# Substitutions in a minibinder against a phage head-tail joining protein

Target, a phage head-tail joining protein from Alphaproteobacteria: MGDPRLTAKARDKRILIETETGGSDGFGHKPINTEWNAVANPWANIAYGSGSEQREAAQIGGSQTASFAVLNSGETKTVSVRDRIRYPLSDPDPAKWPAWEISAVAELGFNEGFAFTATRVAA

Starting design, a 92-residue minibinder: SFNMKIRFEKNEKGNYMITIYIEPEVVTDEVFEAFQSKGLFPIPVLNKQPYMVWAEKDEDGYLVVHLLAKKMPEEKVLKIYEKVLKKVEELA

Backbone model:
């Protein structure tokens, strides 16, 4: 692997990536019943900005941004900025798992994987 | 020759979370990579399965296997425990 974030050792966390389905008819109509469904459950490297982490340690409840690096797969290659990431998957109630809105998708290496830039939203 | 600790939790909605901890001393790169292989654990979607199983490495270096279920999953816990034990013993 060329990117150091994509080594087996570096990808040591588990995330869930979800896509929203049952949405609009494509013409601006408000969806009645949407739901989030799992697209992928990959192993990921999670990186926080070093300066951001230090400043965020002084803040409680503030917005947090992270980069999630995953291997290319049939599932992860379909992920877009319309999708979201759930991490950590620690609460017995999945509704309480933190959600991260994806703002950017970048290819890593020569088709080896992806880095998702995402921001934590309030649960 | 190694210990696996098991923790049980039940939340107010009746969901059970069972967590198996594998000590860092036996979590070699080979063991860790074996748990990263696709196919050991199904996709964690409770609305399609009675349980979800996944693994990760925690901040202390433990390899941690989680089972989340809507009902007390006695048979599944035993099956997962045996799978984890076999895989670690095979490689460690």
């Amino acid at each position: 692997m060329g990117d150091p974030r994509l080594t087996a050792k570096a990808r040591d966390k588990r995330i869930l990536i979800e896509t929203e389905t049952g949405g609009s008819d494509g013409f601006g109509h408000k969806p009645i019943n949407t739901e989030w469904n799992a697209v992928a459950n990959p192993w990921a490297n999670i990186a926080y900005g070093s300066g951001s982490e230090q400043r965020e340690a002084a803040q409680i409840g503030g917005s947090q941004t992270a980069s999630f690096a995953v291997l290319n797969s049939g599932e992860t290659k379909t992920v877009s900025v319309r999708d979201r990431i759930r991490y950590p998957l620690s609460d017995p109630d999945p509704a309480k798992w933190p959600a991260w809105e994806i703002s950017a998708v970048a290819e890593l290496g020569f088709n080896e994987g992806f880095a998702f830039t995402a921001t934590r939203v309030a649960a | 020759s190694f210990n696996m600790k098991i923790r049980f939790e039940k939340n107010e909605k009746g969901n059970y979370m069972i967590t198996i901890y594998i000590e860092p001393e036996v979590v070699t790169d080979e063991v860790f990579e074996a748990f990263q292989s696709k196919g050991l654990f199904p996709i964690p979607v409770l609305n399609k399965q009675p349980y979800m199983v996944w693994a990760e490495k925690d901040e202390d270096g433990y390899l941690v296997v989680h089972l989340l279920a809507k009902k007390m999953p006695e048979e599944k816990v035993l099956k997962i425990y045996e799978k984890v034990l076999k895989k670690v013993e095979e490689l460690a």

The site on the target had two main parts. One ran from helical Ala8 through Arg11 into the charged strand segment Asp12, Lys13 and Arg14, with Asn41 and Trp43 nearby. The other, from Leu89 to Trp97, presented two prolines and a tryptophan among polar residues. The binder faced these surfaces with four strands, its first helix and several loops. All structures and effects on binding were computed, not measured.

## 1. Glu56Pro

Predicted affinity for the Glu56Pro variant fell sharply relative to the starting design, the initial running best. Glu56, in the binder's third strand, had rested against target Lys13, whereas the proline variant could not be placed reliably on the target. Proline removes both a negative charge near a basic patch and a backbone amide hydrogen useful for strand pairing, and either loss may have contributed.

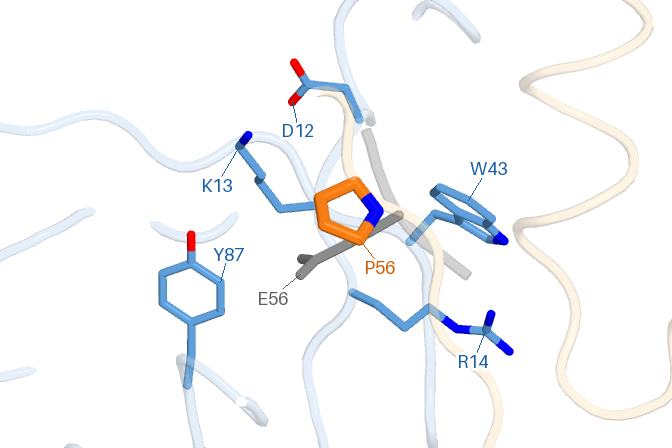
Glu56Pro overlaid on the earlier design's pose, with the old side chain in gray, the new one in orange and target Asp12, Lys13, Arg14, Trp43 and Tyr87 in blue. Here and below, any dashes link polar atoms that lie close in one sampled model; the text counts only contacts that most of the models share.

## 2. Ala55Tyr

The outcome of Ala55Tyr was a large loss of predicted binding. The methyl group of binder Ala55, also in the third strand, had sat against target Trp43. With tyrosine, no dependable model of the complex emerged, suggesting that there was too little room for an aromatic ring between the binder's strand and the target's indole.

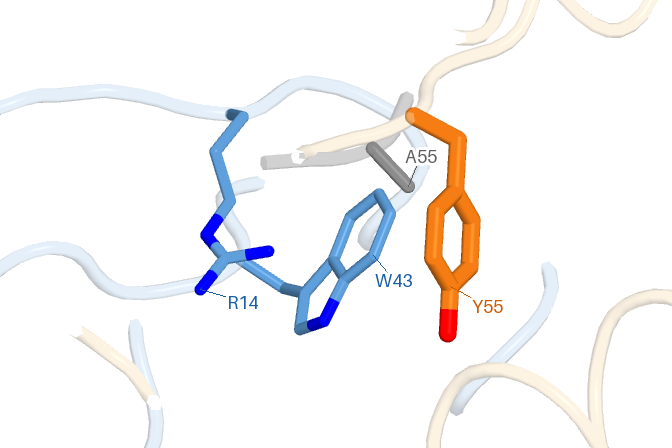
Binder Ala55Tyr beside target Arg14 and Trp43.

## 3. Leu68Lys

Leu68Lys on the binder left modelled binding far below the running best. From the fourth strand, Leu68 had contacted target Pro92, Pro94 and Trp97, and its replacement left the binding mode uncertain. Those three rings form a nonpolar surface that probably suited the shape of leucine and offered little compensation for burying a charged amine.

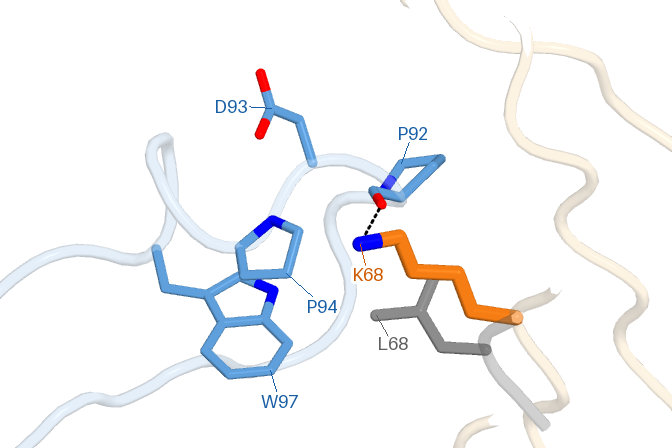
Binder Leu68Lys with target Pro92, Asp93, Pro94 and Trp97.

## 4. Leu63Gln

Predicted affinity dropped steeply with Leu63Gln. Binder Leu63, in the fourth strand, had only grazed target Trp43, yet the variant had no well-defined position on the target. So slight a contact did not explain the loss. The leucine may instead have supported the binder's own hydrophobic packing, a role poorly served by a polar amide.

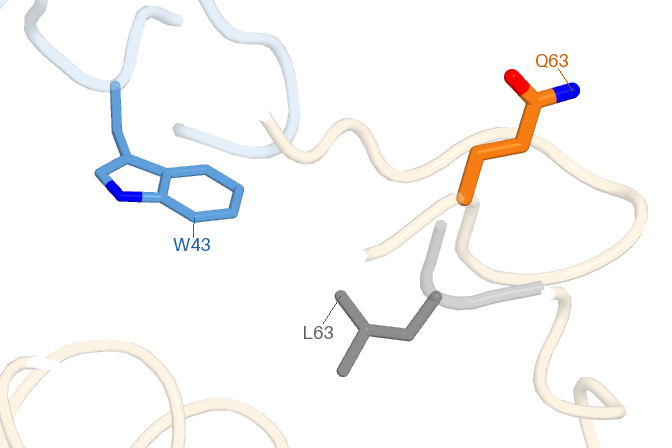
Binder Leu63Gln near target Trp43, overlaid on the earlier design's pose.

## 5. Gln36Asp

Gln36Asp resulted in a loss of computed binding. Gln36, in the binder's first helix, had hydrogen bonded to the backbone of target Ala8 and Arg11 while lying against Ala8 and Trp43. Aspartate made only marginal contact with target Arg14 and Trp43. The binder also shifted, losing the salt bridges from its Glu12 and Glu59 to target Lys96 and Lys13, respectively. A shorter side chain with no hydrogen bond donor presumably could not anchor the helix to the target backbone.

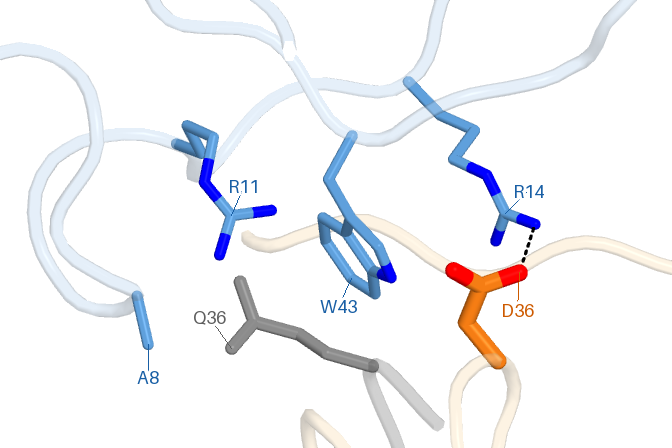
Binder Gln36Asp with target Ala8, Arg11, Arg14 and Trp43.

## 6. Trp54Ile

With Trp54Ile on the binder, predicted binding was down against the running best. Trp54, in the third strand, had lain against target Arg14 and Leu89. Isoleucine kept both partners and added target Trp97, but the salt bridge from binder Glu59 to target Lys13 disappeared. The broad indole probably covered this patch better, since an aromatic face can interact favorably with arginine as well as leucine.

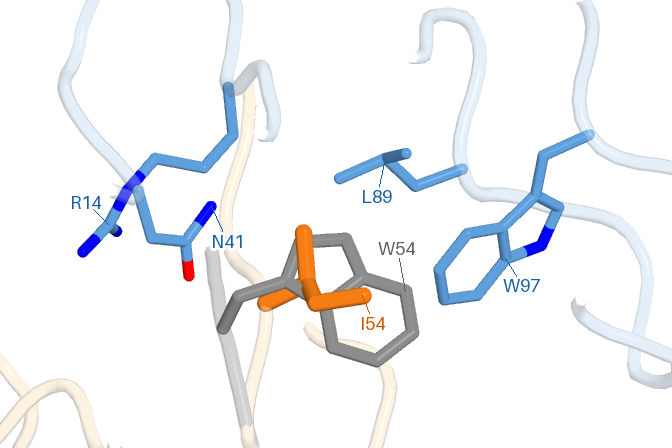
Binder Trp54Ile among target Arg14, Asn41, Leu89 and Trp97.

## 7. Leu68Met

Expected affinity for the Leu68Met variant went down sharply. The fit of binder Leu68 against target Pro92, Pro94 and Trp97 gave way to a complex too uncertain to interpret. Because methionine is nonpolar, charge alone could not explain the losses at this position. Both methionine and lysine are flexible and unbranched, which pointed to a need for the compact, branched shape of leucine.

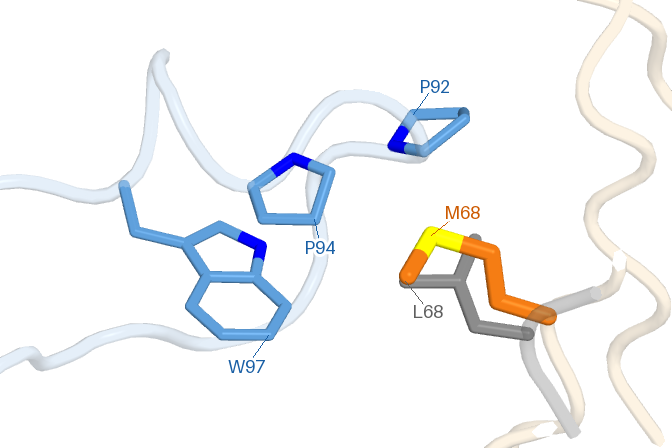
Binder Leu68Met with target Pro92, Pro94 and Trp97.

## 8. Glu56Ala

The outcome of Glu56Ala was a large loss of modelled binding. Alanine removed most of the binder side chain that had met target Lys13, and no reliable bound arrangement was found. Unlike proline, alanine retains the backbone amide hydrogen, so the glutamate side chain itself appeared to matter.

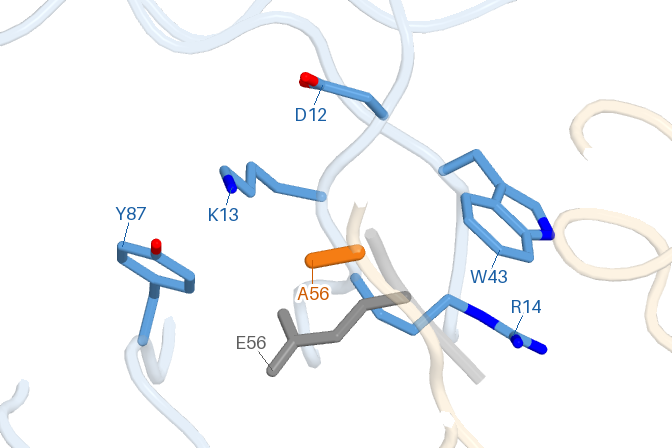
Binder Glu56Ala overlaid on the earlier design's pose, near target Asp12, Lys13 and Arg14.

## 9. Pro44Phe

Pro44Phe on the binder put computed binding far below the running best. Pro44 had contacted target Asn41 from a loop, whereas the variant could not be positioned with confidence. The rigid proline may have set the shape of that loop, or the phenyl ring may have been too bulky there. This variant did not separate the two possibilities.

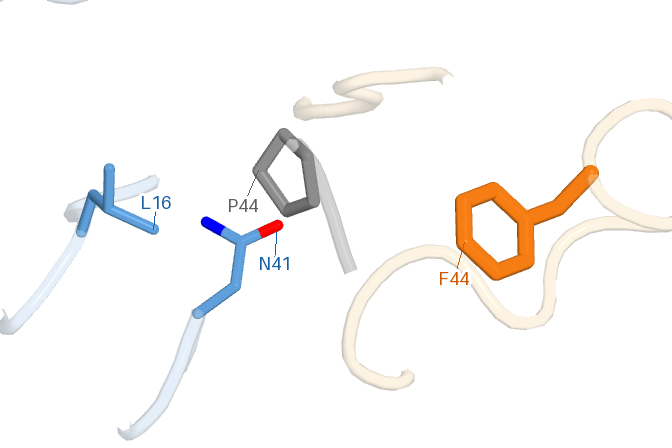
Binder Pro44Phe overlaid on the earlier design's pose, with target Leu16 and Asn41.

## 10. Glu33Lys

Predicted affinity for the Glu33Lys variant stayed about the same. At this position in the binder's first helix, both side chains lay against target Ala8. A contact with a methyl group can be made by the aliphatic stem of either residue, which may explain why charge reversal was tolerated. The substitution was not carried forward.

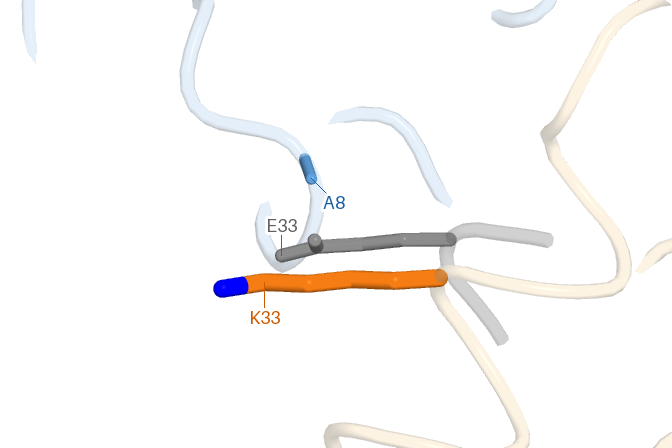
Binder Glu33Lys beside target Ala8.

## 11. Glu56Tyr

Glu56Tyr produced a large loss of predicted binding. Where binder Glu56 had met target Lys13, tyrosine yielded no trustworthy set of contacts. A large aromatic residue thus fared poorly just as alanine had, suggesting that bulk could not stand in for glutamate beside target Lys13 and Arg14.

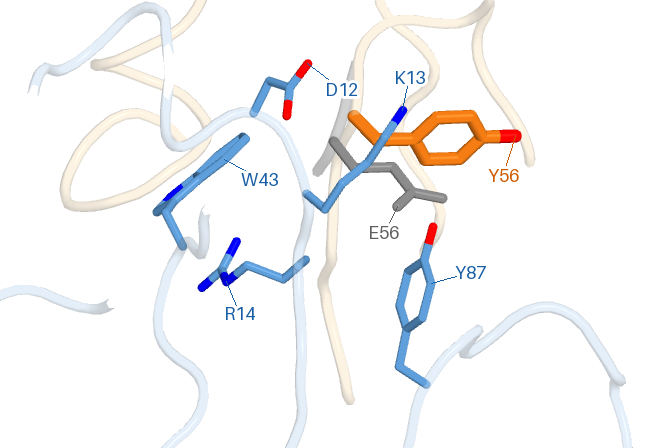
Binder Glu56Tyr overlaid on the earlier design's pose, with target Lys13, Arg14 and Tyr87.

## 12. Glu56Gln

With Glu56Gln on the binder, modelled binding was far weaker than for the running best, still the starting design. Glutamine preserved the contact with target Lys13, and binder Ile43 gained one with target Asn41. However, binder Ala55 lost its packing against target Trp43, and the salt bridges from binder Glu12 and Glu59 to target Lys96 and Lys13 were broken. Glutamine is nearly the same size as glutamate but neutral. The simplest inference from all four replacements was that the carboxylate was needed near the target's basic residues.

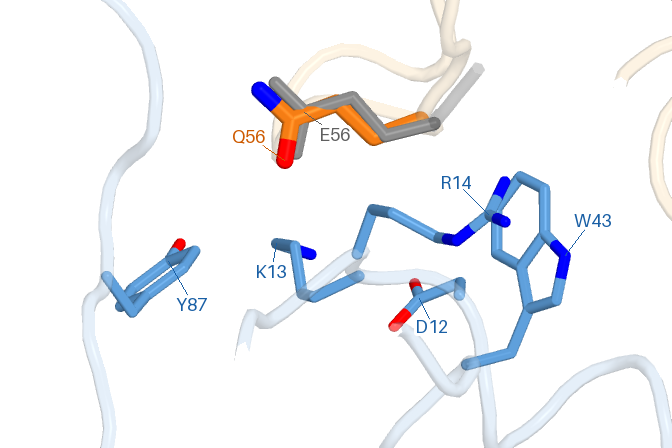
Binder Glu56Gln with target Asp12, Lys13, Arg14, Trp43 and Tyr87.

## 13. Thr19Arg

Predicted affinity for the Thr19Arg variant rose sharply, and it became the running best. Thr19, in the binder's second strand, had made no persistent contact with the target. Arginine formed a hydrogen bond to the backbone of target Ser90, while the salt bridge from binder Glu12 to target Lys96 was lost and so appeared dispensable. The long reach of arginine may have helped, although the gain could also have come from replacing threonine within the binder's sheet.

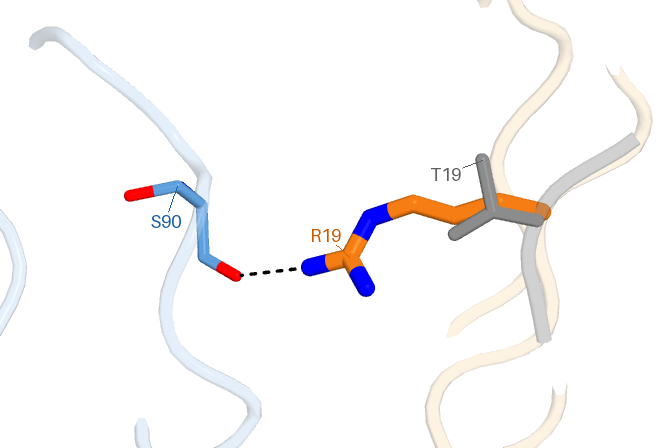
Binder Thr19Arg near target Ser90.

## 14. Arg19Ile

The outcome of Arg19Ile was a gain in computed binding over the arginine variant, and Ile19 was carried forward. Isoleucine gave up the hydrogen bond to target Ser90 without making any lasting target contact, and binder Glu9 no longer packed closely against target Pro92. The contacts therefore did not explain the gain. Arginine and isoleucine both offer more aliphatic surface than threonine, and isoleucine also favors strands, so better packing on the binder's sheet was one possible explanation for both results.

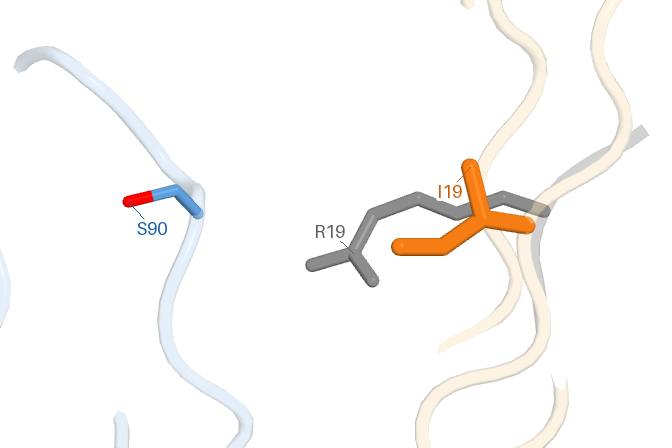
Binder Arg19Ile near target Ser90.

## 15. Glu9Gln

Glu9Gln on the binder left predicted binding level with the running best and was not retained. In the first strand, Glu9 had only brushed target Pro92, whereas glutamine settled against it. Binder Met17 and Trp54 also gained contacts with target Asp91 and Trp97, respectively. A neutral amide is a plausible neighbor for a proline flanked by aspartates, but the added packing apparently contributed little.

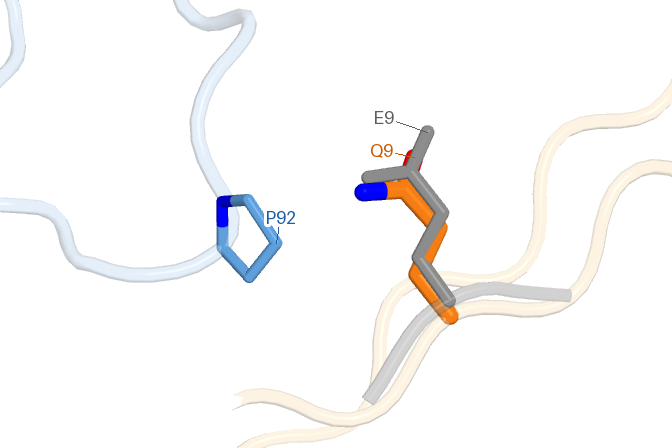
Binder Glu9Gln beside target Pro92.

## 16. Leu46Val

Expected affinity for the Leu46Val variant was essentially unchanged, and leucine was kept. From a binder loop, Leu46 had reached target Pro94 and Trp97. The shorter valine lost both contacts and only skimmed target Ala38. Binder Leu68 addressed the same two rings in the running best, which may have made the contribution of position 46 secondary.

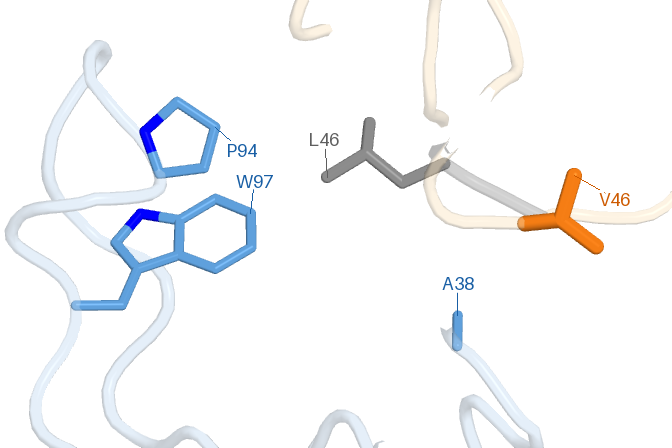
Binder Leu46Val with target Ala38, Pro94 and Trp97.

## 17. Val45Asp

Val45Asp brought no real change in modelled binding and was not carried forward. Val45, in the same binder loop, had made glancing contact with target Ala38, while aspartate lay against both Asn37 and Ala38. Binder Ile43, Pro44 and Met52 gained contacts with target Glu75, Asn41 and Trp97, respectively. This position was probably exposed enough to accept a charge, and additional contacts again gave no net benefit.

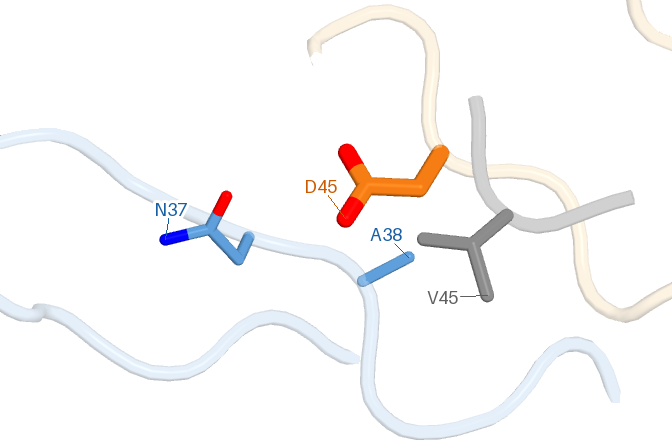
Binder Val45Asp beside target Asn37 and Ala38.

## 18. Ala55Trp

Ala55Trp on the binder took predicted binding far below the running best. Ala55 had contacted target Trp43 and formed a hydrogen bond through its backbone to target Arg14. Tryptophan still touched Trp43, but the hydrogen bond was gone. Together with the tyrosine result, this suggested that a bulky side chain prevented the close approach of the binder's third strand.

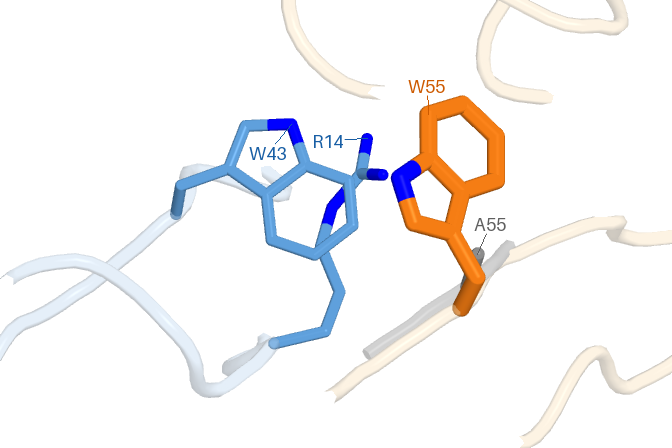
Binder Ala55Trp with target Arg14 and Trp43.

## The final design and the target's preferences

The best design overall was the variant from trial 14: SFNMKIRFEKNEKGNYMIIIYIEPEVVTDEVFEAFQSKGLFPIPVLNKQPYMVWAEKDEDGYLVVHLLAKKMPEEKVLKIYEKVLKKVEELA

It differed from the start only by Thr19Ile, had much stronger predicted binding and gave a confidently modelled interface.

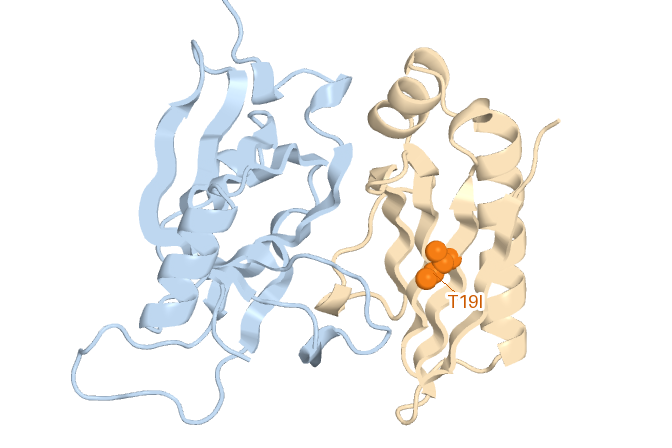
The whole final complex, with the target in pale blue, the binder in pale orange and the Thr19Ile side chain as orange spheres.

The predictions favored a binder whose third strand lay close along target Asp12 to Arg14, with backbone pairing between binder Lys57 and target Asp12. That strand did best with a broad aromatic residue at 54 against target Arg14 and Leu89, a small alanine at 55 against target Trp43, and glutamate at 56, which in the final model touched target Lys13 and Arg14 and hydrogen bonded to the Arg14 backbone. Elsewhere on the binder, they favored glutamine at 36 to reach the backbone of target Ala8 and Arg11, and leucine at 68 to fit target Pro92, Pro94 and Trp97. Binder Ile19, Pro44 and Leu63 were preferred despite limited or no direct contact, possibly because they supported the binder's shape.

Salt bridges from binder Lys13, Asp29 and Glu59 to target Asp93, Lys9 and Lys13, respectively, were also present, although none of these binder residues was varied. Binder positions 9, 33, 45 and 46 each tolerated the one substitution tried. The changes to avoid on the binder, according to the predictions, were aromatic bulk at 44 or 55, loss of the carboxylate at 56, a short acid at 36, a smaller aliphatic residue at 54, a polar residue at 63 and a flexible, unbranched side chain at 68.